Tuning a nanobody against ribonuclease VapC

The target is a VapC ribonuclease from the Patescibacteria group, and the binder is a nanobody of 126 residues.

Target sequence: MEKIVIDTDILINYWRGEVAPLSELLKQGAEGSLELVASPIMLFEFYSGLELESPASRERADLLFSQFFIQDVTPPIAKLAAQLVRKNKLEGKVGKLDVLIAATAMILGAKLLTENRRHFTLIPGVHFVE

Starting nanobody: DVQLVESGGGLVQAGGSLRVSCAASGRSVNDYNMGWFRQAPGKEREFVAAILWFIDSTYYADSVKGRFTISRDSAKNTVYLQMNSLKPEDTAVYYCAANRRGSLNRFRRGLGLDYWGQGTQVTVSS

A model of the two together, with the target as the first chain:
């Protein structure tokens, strides 16, 4: 089954009304034809937004994230991210949280959906959703 | 690994209430998606309720919504299903189930549920 890691910016845009491209992927995930993946890093980034101050907003976000497989940041993922930073001299060029998201996709054999492809193309081995 | 043991089943009159429990051992219930399924004789096992490890909200099958409540007690390492306004059609073996990962949609379908209890019988008489 195909796995797709969804970057935080895609989730934020969907939340604010930009239904594509995530809306179609959510339908496919509900049908069981693919698996949507999120990281606790994305939970941290998303739930820290001021739009999440109300209980109603948090319940809505809970329903959105209930549609995802939540992949922990495991020691293998952390070590791969560290290796990517070191071997490719990414410090100062790519945010460390983004490298962890990329490493998550790589360990899972998943494609990455993001609006910031340029930052992730500096990381070898990332496969994007076209 | 987590081991799950259900208890609290029994015979109850229609309109009554019953609470079933799922005691976990080996690992904390806070690390798992947890939920309840039921199977009546001659029927397929069906989803009843779930609580996900990372969100505060609870989820229910339409047939039980408003009557049943799932909850988690971390101190007792136990998940409960409070069943109110019971009907004869609620008669079934109730199973506790868990996984570490996966979406609510997969949980509802019984997909990727690695851990199951042995079940507890609930019988609702008219």
């Amino acid at each position: 089954m195909e796995k797709i890691v969804i970057d935080t910016d895609i989730l934020i845009n969907y939340w604010r009304g930009e239904v594509a491209p995530l809306s179609e992927l959510l339908k496919q995930g509900a049908e069981g034809s693919l698996e949507l993946v999120a990281s606790p890093i994305m939970l941290f980034e998303f739930y820290s937004g001021l739009e999440l101050e109300s209980p109603a907003s948090r319940e809505r976000a809970d329903l959105l994230f209930s549609q995802f497989f939540i992949q922990d940041v495991t020691p293998p993922i952390a070590k791969l991210a560290a290796q990517l930073v070191r071997k490719n001299k990414l410090e100062g060029k790519v945010g460390k949280l983004d490298v962890l998201i990329a490493a998550t996709a790589m360990i899972l054999g998943a494609k990455l959906l993001t609006e910031n492809r340029r930052h992730f193309t500096l990381i070898p081995g990332v496969h994007f959703v076209e | 690994d987590v081991q799950l043991v259900e208890s609290g089943g029994g015979l109850v009159q229609a309109g009554g209430s019953l609470r079933v429990s799922c005691a976990a051992s080996g690992r904390s219930v806070n690390d798992y998606n947890m939920g309840w399924f039921r199977q009546a004789p001659g029927k397929e096992r069906e989803f009843v309720a779930a609580i996900l490890w990372f969100i505060d909200s609870t989820y229910y099958a339409d047939s039980v919504k408003g009557r049943f409540t799932i909850s988690r007690d971390s101190a007792k390492n136990t998940v409960y299903l409070q069943m109110n306004s019971l009907k004869p059609e609620d008669t079934a073996v109730y199973y506790c189930a868990a996984n570490r990962r996966g979406s609510l949609n997969r949980f509802r379908r019984g997909l990727g549920l690695d851990y199951w209890g042995q079940g507890t019988q609930v019988t609702v008489s008219s």

The site centers on target residues Asp62 to Ile70, where a helix runs out into a loop, and includes nearby Asp72 and a second patch from Gly29 to Gly32. The nanobody meets it with its CDR2 and CDR3 loops. Numbering runs sequentially along each chain and follows no antibody scheme.

All structures and binding effects here are computed predictions, not laboratory measurements. Each trial mutates the current lead, which at first is the starting nanobody.

Q: In trial 1, the binder's Asn105 in CDR3 rests against target Ala30. If the current lead acquires N105S, which way is binding predicted to move?

A: Probably nowhere; it stays about flat, and the lead is unchanged. Serine only grazes target Gly29, Ala30 and Ser66, which suggests the asparagine contributes little in this setting.

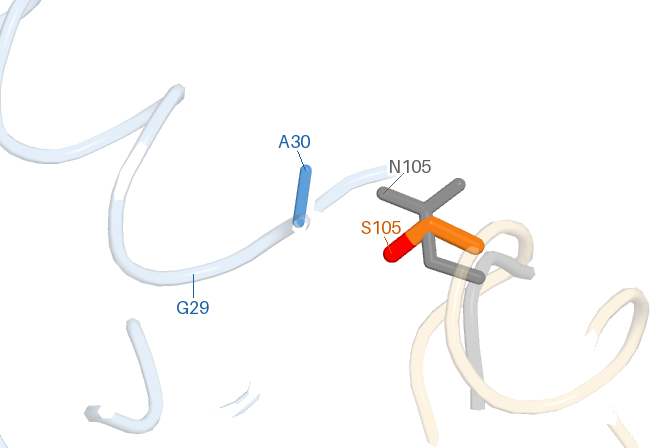
N105S near target Gly29 and Ala30, with the old side chain in gray, the new one in orange and target residues in blue. Dashes in these pictures mark polar contacts in a single prediction; only those that persist from model to model count as bonds in the text.

Q: Trial 2 changes two CDR3 residues. Arg101 lies against target Phe69 and forms a salt bridge with Asp72, while Ser103 touches target Gln67 and Phe68. Does R101N/S103P raise predicted binding?

A: It does, and both mutations enter the lead. Asn101 keeps the Phe69 contact and trades the salt bridge for a hydrogen bond to the target's Ile70 backbone. Pro103 sits on Gln67. The binder's Ser57 engages target Asp62 more closely, though Phe54, Ile55 and Asn105 each lose a contact. Proline may stiffen the loop in a useful shape, but this trial cannot divide the credit.

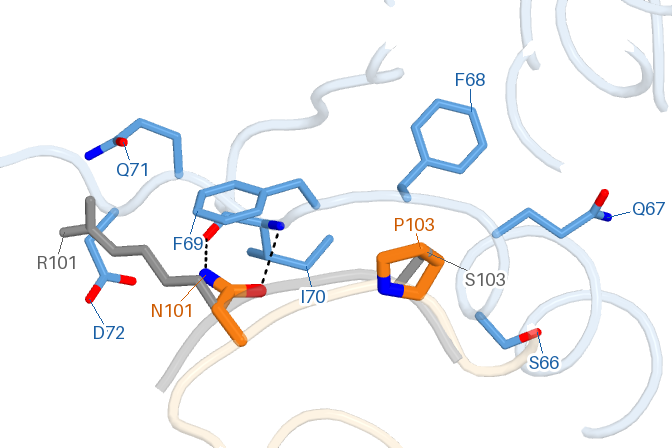
R101N/S103P beside the target stretch from Ser66 to Asp72.

Q: Trial 3 replaces the binder's Pro103, which leans on target Gln67. What is the predicted outcome of P103L?

A: A large reduction, so proline stays. The variant has no reliable pose from which to read contacts. Leucine is also hydrophobic, but it is bulkier and lacks the ring that restrains the backbone, and either difference could matter.

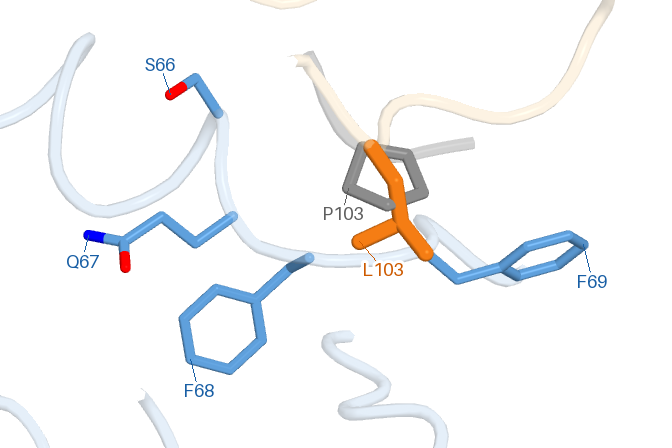
P103L laid onto the earlier design's pose, near target Ser66 to Phe69.

Q: In trial 4, the binder's Leu52 in CDR2 contacts target Ser66. Relative to the current lead, is the L52F variant predicted to be a tighter or a looser binder?

A: Much tighter, and it becomes the lead. Phe52 still meets Ser66. Elsewhere on the binder, Ile55 regains Ser66, and Asn105 returns to Ala30 and hydrogen-bonds to Gln67. The broad ring plausibly fills the space beside the small serine better, helping both loops settle.

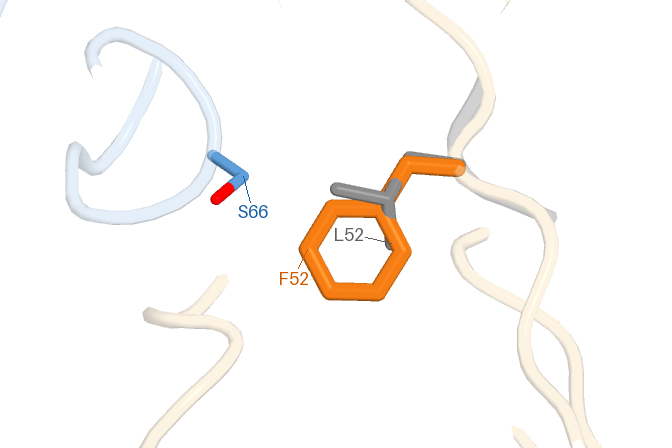
L52F next to target Ser66.

Q: Trial 5 turns to the binder's Asn101, which touches target Phe69 and bonds to the Ile70 backbone. Is the N101W variant predicted to bind more strongly?

A: No, it appears to bind far more weakly and is dropped. No dependable pose emerges. An aromatic ring might seem a good partner for Phe69, but tryptophan probably cannot reproduce the close backbone bond made by asparagine's compact amide.

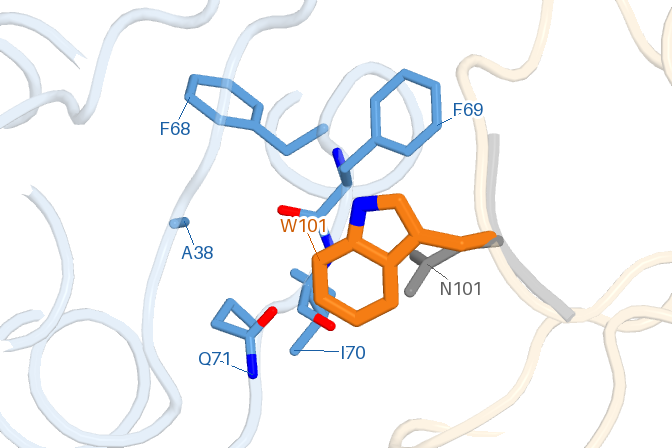
N101W laid onto the earlier design's pose, near target Ala38 and Phe68 to Gln71.

Q: Trial 6 involves both loops. The binder's Ile55 covers target Asp62 and Ser66, and Pro103 now touches Gln67 and Phe69. How is the I55S/P103S variant expected to bind compared with the current lead?

A: Far more weakly, so neither mutation is kept. Its placement on the target is uncertain. Each serine removes nonpolar surface, and one also frees the CDR3 backbone, but the pair does not show how much each costs.

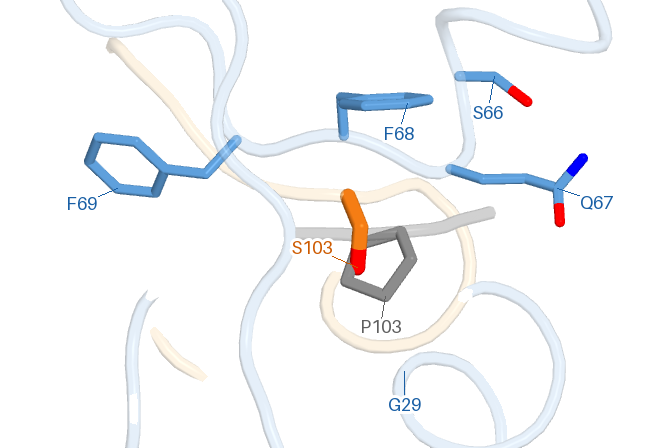
The P103S mutation of this pair, with target Gly29 and Ser66 to Phe69.

Q: By trial 7, the binder's Asn105 presses on target Ala30 and Gln67 and hydrogen-bonds to the latter through both backbone and side chain. If the current lead acquires N105S, which way is binding predicted to move?

A: Upward, most likely, and the variant takes over as lead. Ser105 retains the Ala30 contact and a hydrogen bond to Gln67. Having fewer contacts does not explain the gain, though a smaller polar group may fit more comfortably here. The same mutation was neutral in trial 1, so its value appears to depend on the surrounding residues.

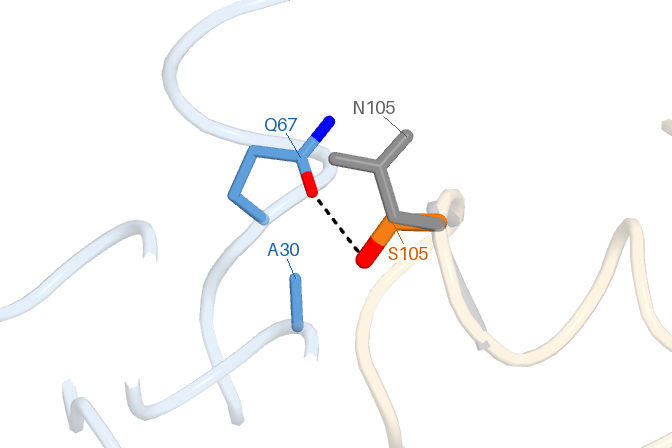
N105S with target Ala30 and Gln67.

Q: Trial 8 mutates only the binder's Pro103, which rests on target Gln67 and Phe69. Does P103S raise predicted binding?

A: It doesn't; it lowers it sharply, and the lead stands. Ser103 reaches Gln67 but not Phe69, and the binder's Arg106 loses its hold on Ala30 and the Glu31 backbone. This isolates the proline's contribution. With both leucine and serine faring badly, the ring probably matters for shaping CDR3.

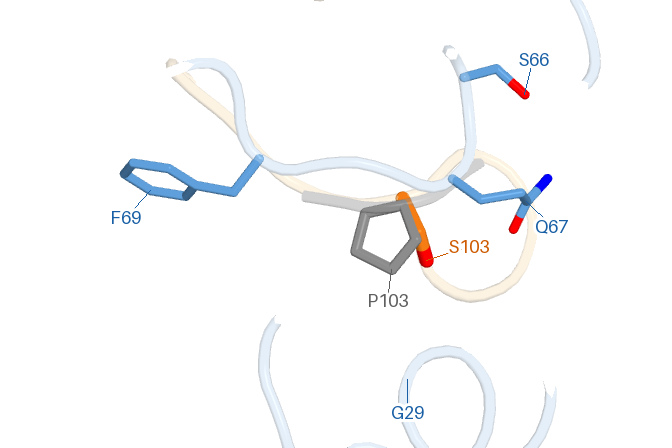
P103S near target Gly29, Ser66, Gln67 and Phe69.

Q: In trial 9, the binder's Ser57 sits against target Asp62, bonding to it through backbone and side chain. Arg106 lies over target Ala30 and Gly32 and bonds to the Glu31 backbone. What is the predicted outcome of S57V/R106G?

A: A steep reduction, and the pair is discarded. No trustworthy pose is found. Valine has no hydroxyl to offer the carboxylate, and glycine has no side chain at all, so either mutation or both could be responsible.

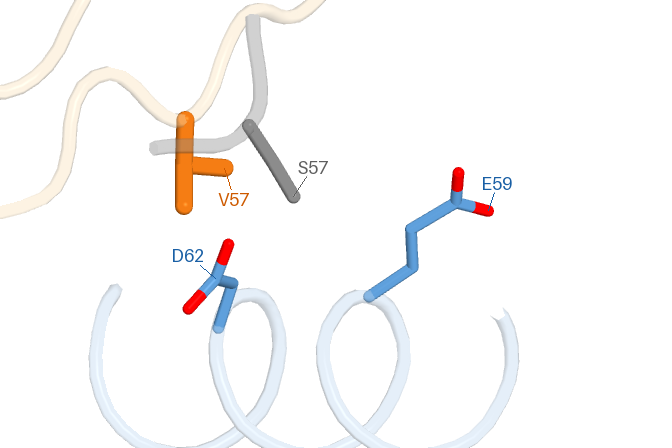
The S57V mutation laid onto the earlier design's pose, near target Glu59 and Asp62.

Q: Trial 10 concerns the binder's Gly102 in CDR3, which only brushes target Ser66, Phe68 and Phe69. Is the G102Y variant predicted to be tighter or looser than the current lead?

A: Much looser, so glycine remains. Tyr102 does lie against Phe69, the binder's Tyr59 reaches Ser66, and Arg106 finds Glu35 and Phe69. However, Arg106 leaves Ala30 and Glu31, and Ser105 loses its bond to Gln67. The added bulk seems to rearrange the loop at a cost the new contacts cannot repay.

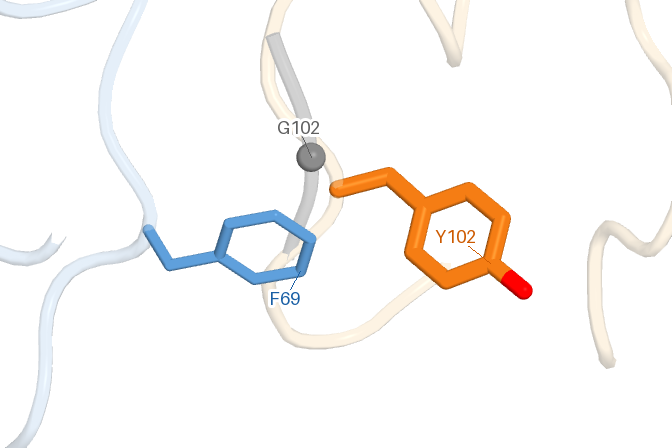
G102Y beside target Phe69.

Q: In trial 11, the binder's Ile55 contacts target Asp62 and Ser66, while Ser105 touches Ala30 and bonds to Gln67. Is the I55Y/S105Y variant predicted to bind more strongly?

A: No, it appears far weaker and is set aside. Tyr55 keeps only Asp62, and Tyr105 rests on Gly29 and Ala30, bonding to the Gly29 backbone. The pose shifts, and the binder's Phe52, Trp53 and Phe54 lose Ser66, Ile70 and Phe65, respectively. One or both tyrosines may be too large to let CDR2 sit in place.

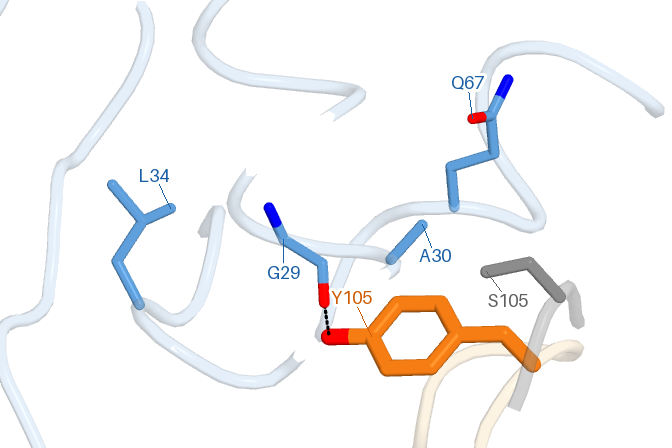
The S105Y mutation of this pair, with target Gly29, Ala30, Leu34 and Gln67.

Q: Trial 12 changes two CDR2 residues. The backbone of Asp56 hydrogen-bonds to target Asp62, and Tyr59 leans on target Leu63. How is the D56H/Y59N variant expected to bind compared with the current lead?

A: More weakly, so the lead holds. His56 preserves the backbone bond, but Asn59 hardly reaches Leu63. The binder's Ile55 and Ser105 each lose a contact, while Phe54 and Arg106 each gain one. Losing the ring against Leu63 is a plausible cause, although histidine may share the blame.

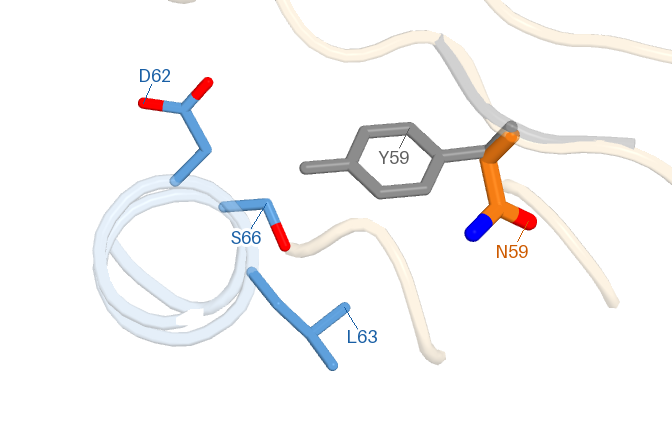
The Y59N mutation of this pair, with target Asp62, Leu63 and Ser66.

Q: Trial 13 returns to the binder's Gly102, in faint contact with target Ser66, Phe68 and Phe69. If the current lead acquires G102K, which way is binding predicted to move?

A: Far downward, most likely, and it is not adopted. Lys102 finds no lasting partner, and the binder's Arg106 slips off Ala30. Since an aromatic and a flexible charged residue both fare poorly, the loop probably needs glycine's small size or backbone freedom.

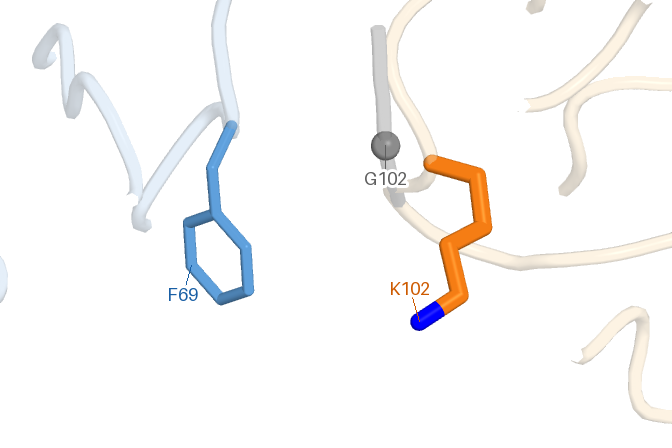
G102K near target Phe69.

Q: Trial 14 mutates only the binder's Arg106, which covers target Ala30 and Gly32 and bonds to the Glu31 backbone. Does R106A raise predicted binding?

A: It doesn't; it lowers it greatly, and arginine stays. Ala106 makes no stable contact, and neighboring Ser105 loses its bond to target Gln67. Arginine's reach and hydrogen-bond donors likely anchor this side of CDR3, which also fits the result with glycine in trial 9.

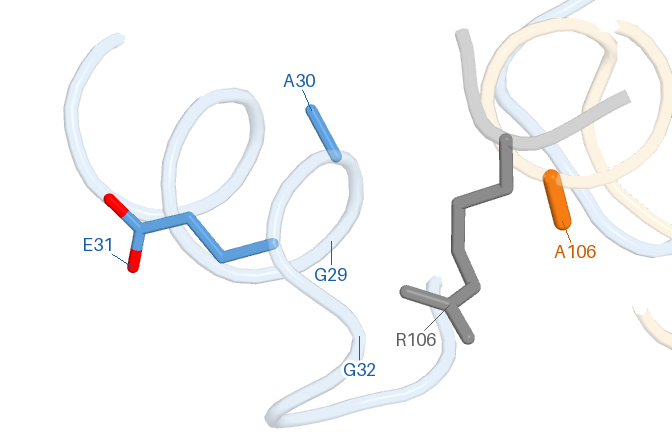
R106A with target Gly29 to Gly32.

Q: Trial 15 looks at the binder's Asp56, whose backbone bonds to target Asp62. What is the predicted outcome of D56N?

A: A large reduction, leaving the lead unchanged. Asn56 scarcely meets Asp62, the binder's Ser57 loses its own backbone bond to that residue, and Ile55 leaves Ser66. Removing a negative charge near an acidic target residue might have seemed helpful, but aspartate may support the shape of the CDR2 turn. Histidine kept the backbone bond in trial 12, so charge alone does not explain its loss.

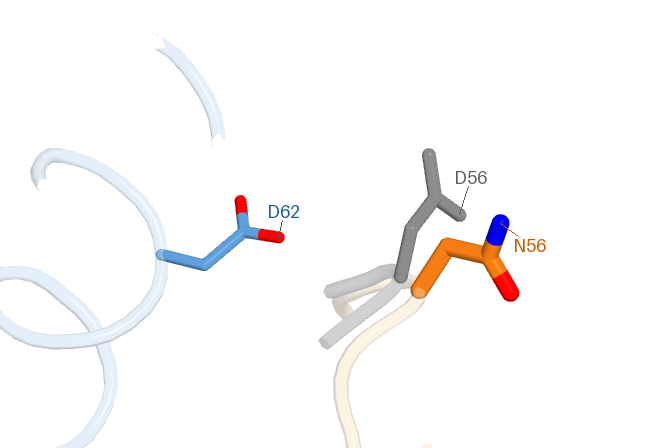
D56N next to target Asp62.

Q: In trial 16, the binder's Leu104 in CDR3 lies against target Ser66, and their backbones share a hydrogen bond. Is the L104Y variant predicted to be tighter or looser than the current lead?

A: Neither; modelled affinity roughly matches, and leucine is retained. Tyr104 keeps both interactions. The binder's Phe54 takes up the Ser66 contact that Ile55 gives up, and Tyr59 bonds to the Leu63 backbone. A bond between backbones needs no particular side chain, which may explain the tolerance.

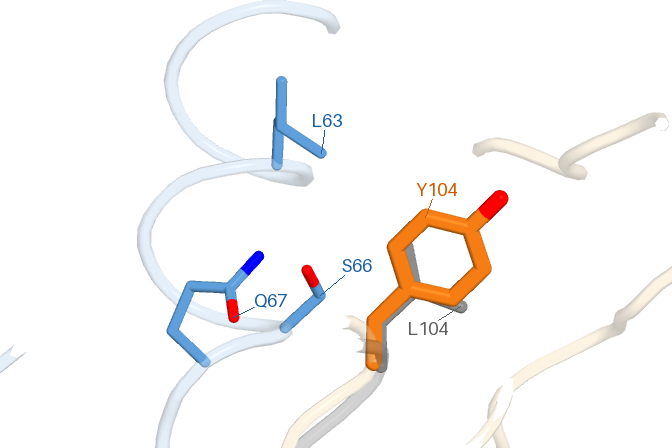
L104Y with target Leu63, Ser66 and Gln67.

The best design overall is the lead from trial 7, carrying L52F/R101N/S103P/N105S. It has a confidently modelled interface and is predicted to bind far better than the starting nanobody.

Final sequence: DVQLVESGGGLVQAGGSLRVSCAASGRSVNDYNMGWFRQAPGKEREFVAAIFWFIDSTYYADSVKGRFTISRDSAKNTVYLQMNSLKPEDTAVYYCAANRNGPLSRFRRGLGLDYWGQGTQVTVSS

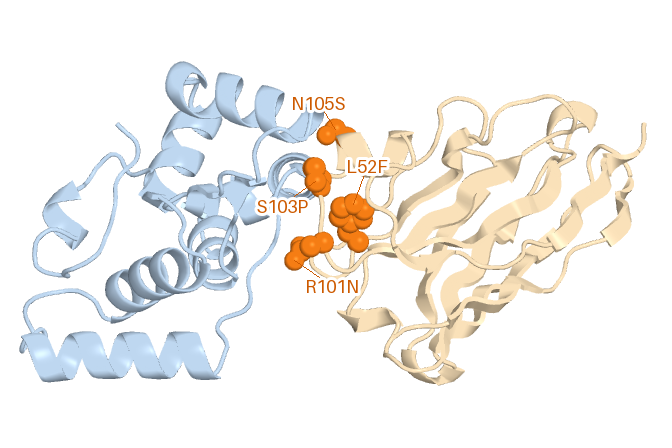
The final complex, with the target in pale blue, the binder in pale orange and the side chains that differ from the start as orange spheres.

For this target, the predictions favor a CDR2 that lays nonpolar side chains along the helix and adjoining loop. The binder's Phe52 on target Ser66 has the clearest support. Ile55 joins it there, while Trp53 and Phe54, never mutated, cover Ile70, with Phe54 also on Phe65. Asp56 and Ser57 present hydrogen-bond donors to target Asp62, and Tyr59 covers Leu63.

In CDR3, the predictions favor glycine at 102 and proline at 103, apparently for loop shape. Around them, the binder's compact Asn101 bonds to the target's Ile70 backbone, small polar Ser105 bonds to Gln67, and long Arg106 holds the Ala30 to Gly32 patch. Position 104 accepts leucine or tyrosine while bonding to the Ser66 backbone. The binder's Arg100 and Arg109, both untested, add a salt bridge to target Asp72 and a bond to the Ala30 backbone.

The predictions argue against tryptophan at binder position 101, bulk at 102, replacing Pro103, shortening Arg106 and swapping Asp56 for even its close relative asparagine. They also disfavor paired tyrosines at 55 and 105, where new local contacts come at the expense of the pose.